# Side chains at the interface of a nanobody and a Finegoldia glutaredoxin domain

The starting design was a nanobody that sat against helices and loops of a glutaredoxin domain-containing protein from Finegoldia, using all three CDRs and part of its framework. Every structure and binding outcome described here was computed, not measured.

Target sequence: MKLKLYMSEKCPDCVDAIEILKNAGIDYEEINITDSMKNLKEFFTYRDNRKEFESIVKDNKVGVPMITDGKKIVFFEKLEDLRVFDED

Starting nanobody: QVQLVESGGGLVQAGGSLRLSCAASGFISSISIMNWFRRAPGKEREFVAAIPLSDGDSFYTDSVQGRFTISRDHAKNTVSLQMNSLRPEDTAVYYCAAMAFKPVDAAFYWGQGTRVTVSA

Predicted starting complex, target first:
């Protein structure tokens, strides 16, 4: 199962997330939302449609770093957050 | 802080054109992407268009592709949305939004919106 990280290099929390994931040897694909408008559109689809984004939108946050397997999403802070992808 | 002020909304007949403008002020050096969103009556707010303030192509939701053009004026710190071939379903409040990145948080800033009404 391939994880995707929606991120921007301009975001300090995203830089931290990348370091954590790489140090732990987690296999993932970087989706840069500020260097690719295709990626930004994909991200806005999540932001417009997913219930998990309700508080993000209310707080005027962008919602990165975000990790997804295509089905579940998490706003990543620490490795333990990846446990959501082990659940059914 | 970043402040956004939209202008240019109004009433237009179907098939017509309208140009919206968004002026950005405040700490604008943090802005990476300028966006337009819209909220039609009885619907949720939806993405319309985005333009990076660096090099890069603009992008549009499918329903406006080929009809709307987002552009920017670097000298005036403004972003515009040229809306051609307008349809009644384009009726909405249009919001300018700025995606900004700062050392502490990545944030969205919103204008108050400008109303566009497209009559049959």
């Amino acid at each position: 199962m391939k994880l995707k990280l929606y991120m921007s290099e301009k975001c300090p929390d995203c830089v931290d997330a990348i370091e954590i994931l790489k140090n732990a040897g987690i296999d993932y694909e970087e989706i840069n939302i500020t260097d690719s408008m295709k990626n930004l559109k994909e991200f806005f689809t999540y932001r417009d449609n997913r219930k998990e984004f309700e508080s993000i939108v209310k707080d005027n946050k962008v919602g990165v770093p975000m990790i997804t397997d295509g089905k579940k999403i998490v706003f990543f802070e620490k490795l333990e957050d990846l446990r959501v992808f082990d659940e059914d | 802080q970043v402040q956004l002020v939209e202008s240019g909304g109004g009433l237009v007949q179907a098939g017509g054109s309208l140009r919206l403008s968004c002026a950005a002020s405040g700490f604008i050096s943090s802005i990476s992407i300028m966006n337009w969103f819209r909220r039609a009556p009885g619907k949720e707010r939806e993405f319309v268009a985005a333009i990076p303030l660096s090099d890069g192509d603009s992008f549009y939701t499918d329903s406006v592709q080929g009809r709307f053009t987002i552009s920017r004026d670097h000298a005036k710190n403004t972003v515009s949305l040229q809306m051609n071939s307008l349809r009644p379903e384009d009726t909405a409040v249009y919001y300018c939004a700025a995606m900004a990145f700062k050392p502490v948080d990545a944030a969205f800033y919103w204008g108050q919106g400008t109303r566009v009404t497209v009559s049959a």

Residues are numbered sequentially along each chain, not by an antibody scheme. The target's Met37, Leu40, Lys41 and Phe44 formed a largely nonpolar helical patch, covered by the binder's Ile33, Asn35, Phe37, Phe47, Pro52, Phe59, Met99 and Phe108. CDR3 also ran alongside the target loop containing Asn60 and Val62, and reached a second loop around Cys11.

## 1. p.Asp57Tyr

Replacing the binder's Asp57 with tyrosine left predicted binding about the same. Both side chains only grazed target Met37 from CDR2, so the aromatic ring apparently found little to pack against. The starting design was retained.

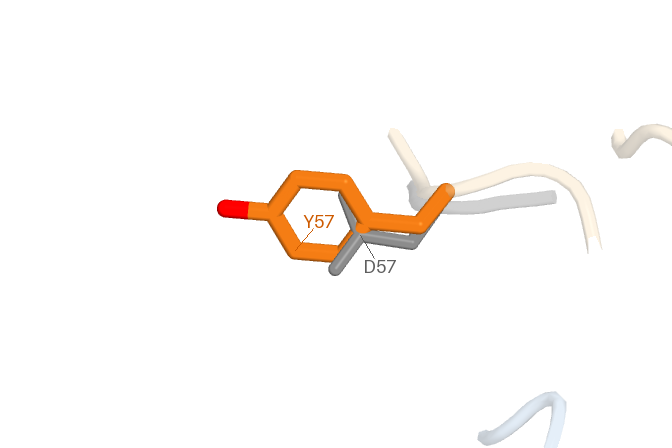
Close-up of p.Asp57Tyr, with the old side chain gray and the new one orange; target residues, blue in other close-ups, are too distant to appear. In every panel, a dashed line is a polar contact in that particular model; the description keeps to bonds found in a majority of the models.

## 2. p.Phe101Ile

With isoleucine in place of Phe101, predicted affinity decreased, and the mutation was dropped. The CDR3 ring had rested against target Ser8, Lys10, Cys11 and Thr34. The mutant could not be placed reliably, but a smaller, branched side chain probably cannot cover the same surface, despite being hydrophobic.

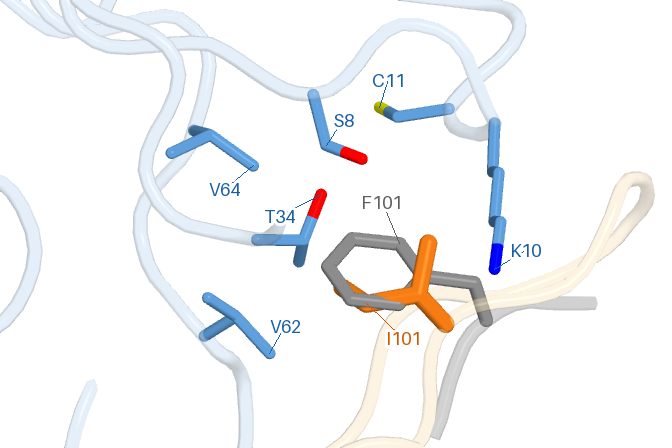
The p.Phe101Ile site with target Ser8, Lys10, Cys11 and Thr34.

## 3. p.Phe101Asp

Aspartate at the same position made predicted binding weaker, so Phe101 stayed. A carboxylate might in principle pair with target Lys10, but no dependable pose emerged to support that. Losing the ring's packing while partly burying a charge is a plausible cost.

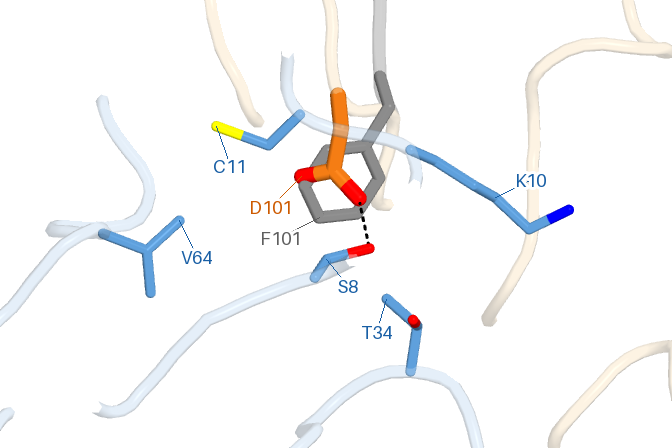
Target Ser8, Lys10, Cys11 and Thr34 around p.Phe101Asp.

## 4. p.Lys102Ile

Changing Lys102 to isoleucine had little effect on predicted affinity and was not kept. This CDR3 residue merely brushed target Pro12 before and after, suggesting that a more hydrophobic side chain had little surface to bury.

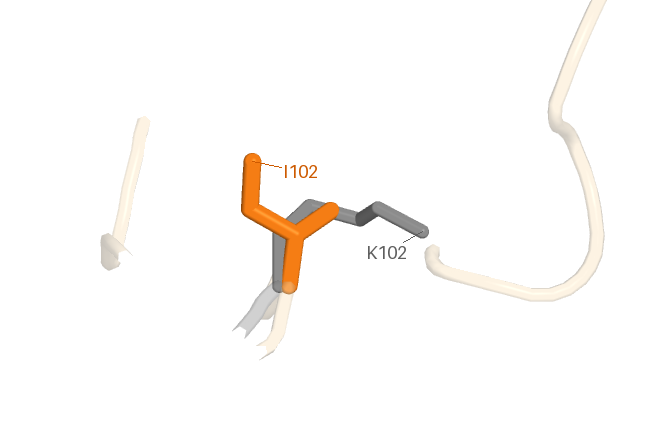
The p.Lys102Ile site, with no target residue near enough to draw.

## 5. p.Phe108Ser

Serine in place of Phe108 was expected to reduce affinity and was rejected. The phenylalanine had lain against target Phe44, Arg47 and Val62, while its backbone hydrogen-bonded to that of Asn60. The mutant's pose was uncertain, but serine seems too small to bridge helix and loop in this way.

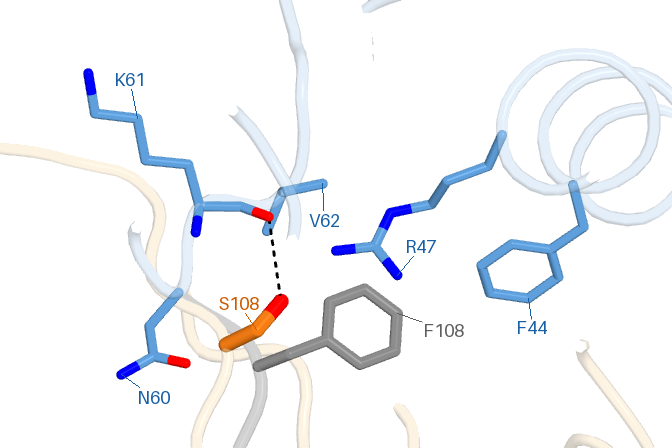
View of p.Phe108Ser beside target Phe44, Arg47, Asn60 and Val62.

## 6. p.Phe59Tyr

Predicted binding was essentially unchanged when Phe59 became tyrosine, and phenylalanine remained. Either ring lay against target Met37 and Lys41 from CDR2. The shared aromatic surface probably did the work, with the hydroxyl adding little.

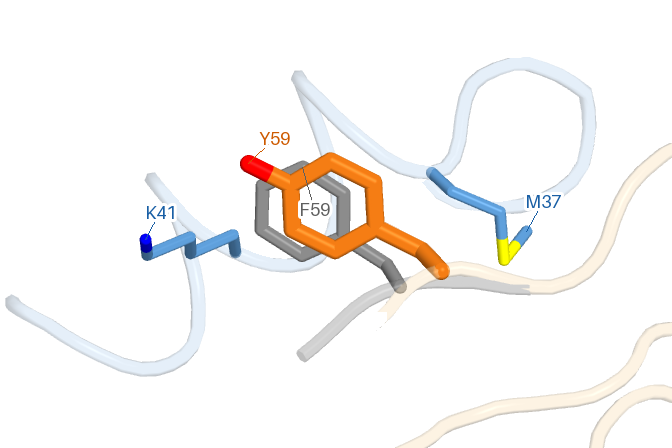
Target Met37 and Lys41 next to p.Phe59Tyr.

## 7. p.Phe59Arg

Arginine at position 59 decreased predicted affinity and was discarded. No reliable arrangement replaced the ring's contacts with target Met37 and Lys41. A likely explanation is that arginine gave up nonpolar packing and brought positive charge toward the lysine.

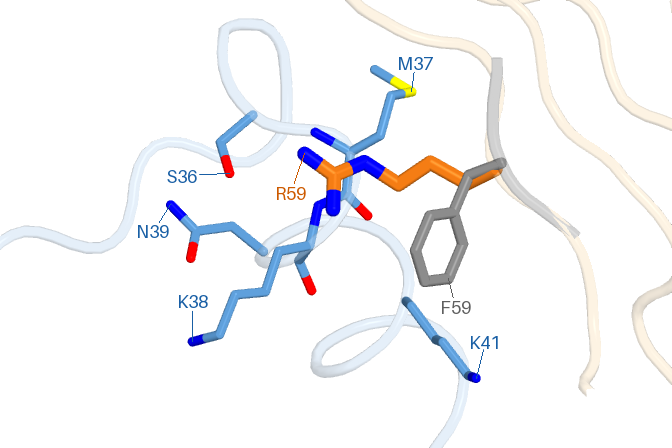
The p.Phe59Arg mutant laid onto the earlier design's pose, near target Met37, Lys38 and Lys41.

## 8. p.Met99Trp

Exchanging Met99 for tryptophan gave weaker predicted binding, so methionine was kept. Its flexible chain had fitted among target Leu40, Phe44 and Val62. A rigid double ring may be too bulky there, although the mutant's placement was too uncertain to establish a clash.

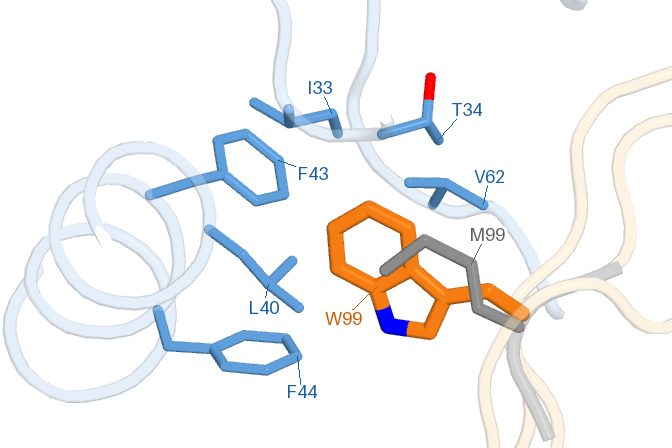
Close-up of p.Met99Trp among target Leu40, Phe44 and Val62.

## 9. p.Ala106Leu

Predicted affinity decreased when Ala106 became leucine, and the mutant was set aside. Alanine had nestled against target Val62, with a hydrogen bond joining their backbones. Such close pairing may leave little room for a larger side chain; the mutant gave no trustworthy pose.

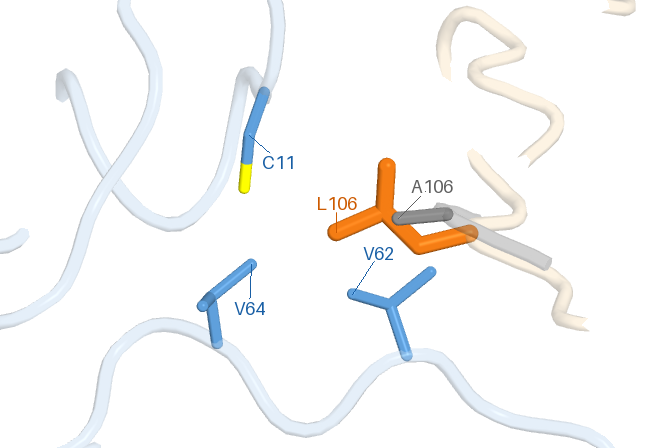
The p.Ala106Leu site with target Cys11, Val62 and Val64.

## 10. p.Pro103Asp

Substituting aspartate for Pro103 made no appreciable difference to predicted binding, and proline stayed. Each had only glancing contact with target Pro12. This part of CDR3 seems peripheral enough to tolerate both a charge and a freer backbone.

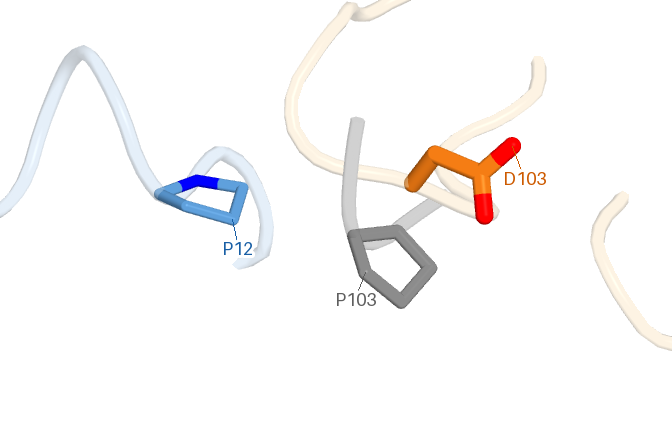
Target Pro12 beside p.Pro103Asp.

## 11. p.Ala106Tyr

Tyrosine at position 106 was expected to reduce affinity and was not adopted. As with leucine, the complex could not be modelled with confidence. Both results suggest that bulk here disturbs alanine's snug packing and backbone hydrogen bond with target Val62.

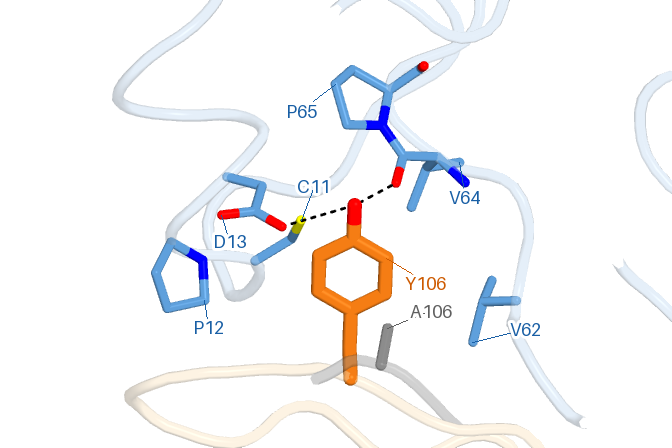
View of p.Ala106Tyr with target Cys11, Pro12, Val62 and Val64.

## 12. p.Ala107Arg

Replacing Ala107 with arginine increased predicted affinity, making this the best design so far. Alanine had scarcely reached target Asn60 and Val62, whereas arginine lay along Asn60 and hydrogen-bonded to the backbone of Asp59. Its length and hydrogen-bond donors probably suit a loop with an accessible carbonyl oxygen.

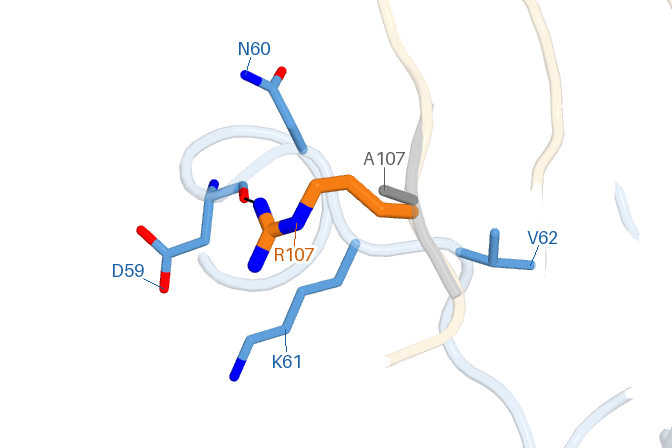
Target Asp59, Asn60, Lys61 and Val62 around p.Ala107Arg.

## 13. p.Lys102Thr

With Arg107 in place, threonine at position 102 made predicted binding stronger and was also carried forward. Lysine had no consistent target contact in this background, and threonine only skimmed target Lys10 and Pro12. These contacts do not explain the gain.

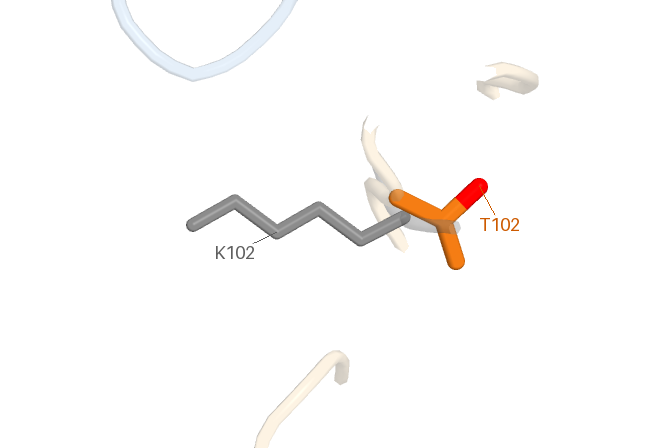
Close-up of p.Lys102Thr, with no target residue within drawing distance.

## 14. p.Phe101Pro

Proline in place of Phe101 made predicted binding far weaker than in the best design so far, and was rejected. No credible pose was obtained. Proline probably sacrificed the aromatic packing against target Ser8, Lys10, Cys11 and Thr34, and its constrained backbone may also have distorted CDR3.

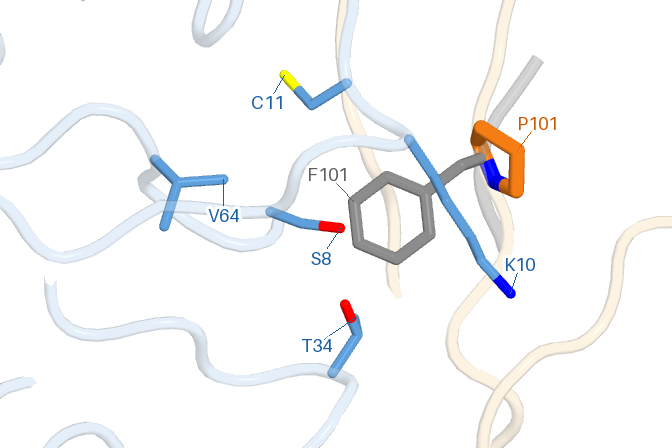
The p.Phe101Pro site among target Ser8, Lys10, Cys11 and Thr34.

## 15. p.Phe59Trp

Predicted affinity held roughly steady with tryptophan at position 59, so phenylalanine was retained. The larger ring preserved contact with target Met37 and Lys41 and also reached Phe44. All three aromatics tested here appeared adequate, and broader contact brought no evident benefit.

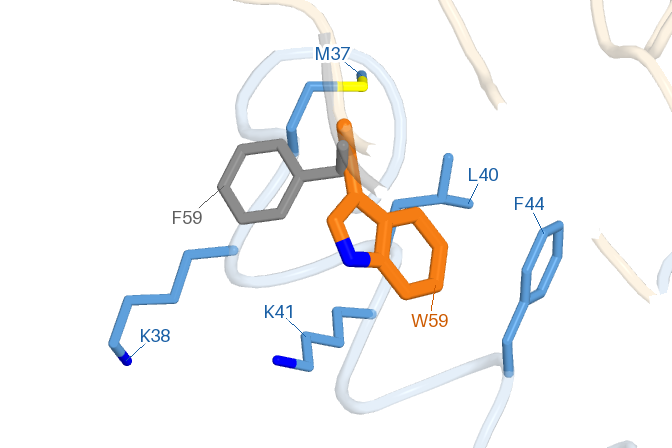
View of p.Phe59Trp against target Met37, Lys41 and Phe44.

## 16. p.Pro52Arg

Changing Pro52 to arginine was expected to enhance affinity greatly, and the mutant became the best design so far. Proline had rested on target Met37 alone. Arginine kept that contact, packed against Asp35 and hydrogen-bonded to the backbones of Thr34 and Asp35, while the binder's Asp57 settled against target Met37. Adding polar anchors without surrendering packing plausibly explains the gain.

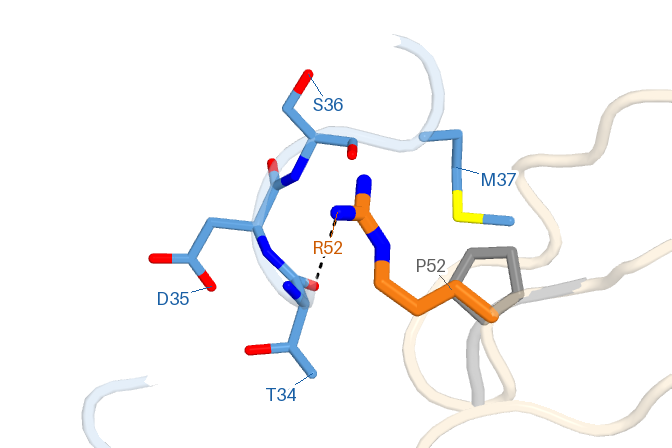
Target Thr34, Asp35, Ser36 and Met37 around p.Pro52Arg.

## 17. p.Phe108Arg

Arginine at position 108 sharply decreased predicted affinity and was discarded. Contact with target Phe44 and the backbone bond to Asn60 survived, but packing against Arg47 and Val62 disappeared, and the new positive charge sat near Arg47. The binder's Ile33 also lost contact with target Met37. Repulsion and poorer packing probably both contributed.

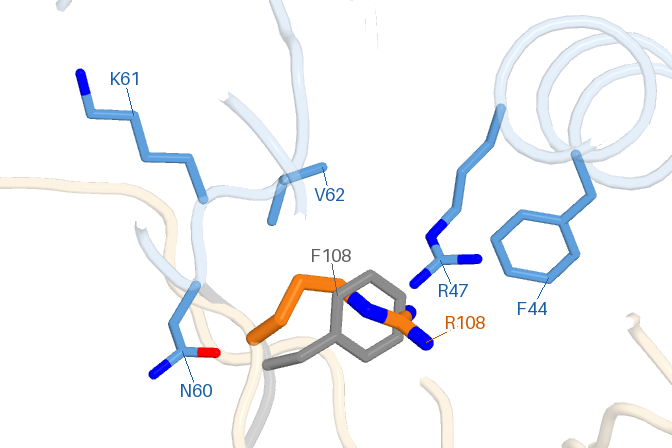
The p.Phe108Arg site with target Phe44, Arg47, Asn60 and Val62.

## 18. p.Arg52Lys

Swapping Arg52 for lysine left predicted binding about level, and arginine stayed. Lysine still lay against target Asp35 and Met37 and bonded to the Asp35 backbone. The bond to target Thr34 was lost, as was binder Ile33's contact with Met37, suggesting that neither was essential.

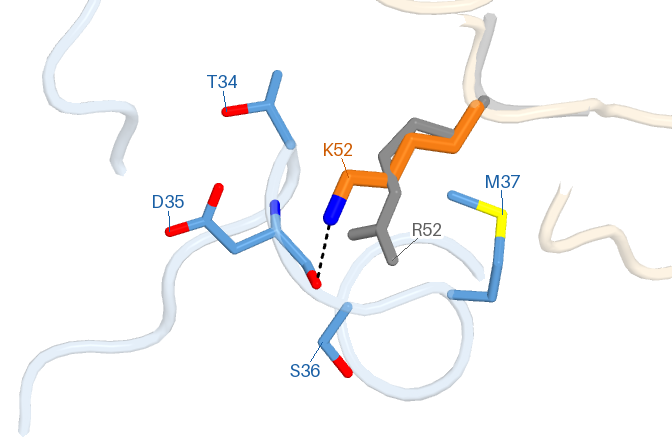
Close-up of p.Arg52Lys with target Thr34, Asp35, Ser36 and Met37.

## The final design and what the target favors

The best design overall was p.Pro52Arg+p.Lys102Thr+p.Ala107Arg, with a confidently modelled interface and far stronger predicted binding than the start.

Final nanobody: QVQLVESGGGLVQAGGSLRLSCAASGFISSISIMNWFRRAPGKEREFVAAIRLSDGDSFYTDSVQGRFTISRDHAKNTVSLQMNSLRPEDTAVYYCAAMAFTPVDARFYWGQGTRVTVSA

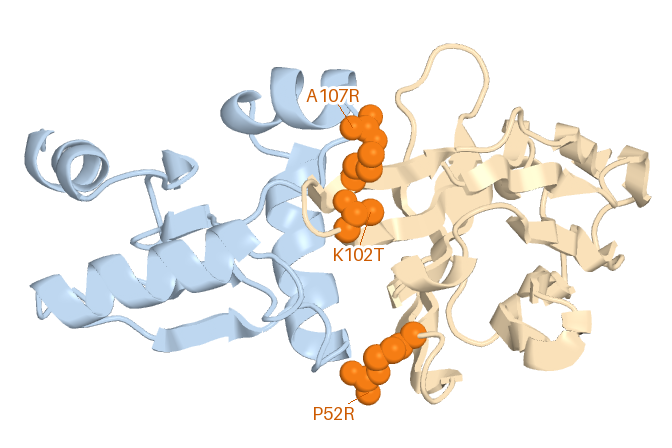
The whole final complex, with the target pale blue, the binder pale orange and side chains that differ from the start as orange spheres.

The predictions favor a closely fitted nonpolar core: binder Phe101 against the target loop around Cys11, and flexible Met99 and aromatic Phe108 against target Phe44 and Val62. They also favor an aromatic ring at binder position 59, over target Met37 and Lys41, and a small residue at 106, where the backbones pair.

Around that core, they favor long, positively charged side chains that reach the target's backbone: arginine or lysine at 52 for target Asp35, and arginine at 107 for target Asp59. Threonine is preferred at binder position 102 for unclear reasons, while 57 and 103 each tolerated the one change tried. The changes predicted to be worth avoiding are added bulk at 99 or 106 and loss of the ring at 59, 101 or 108, above all proline at 101 or a positive charge at 108 beside target Arg47.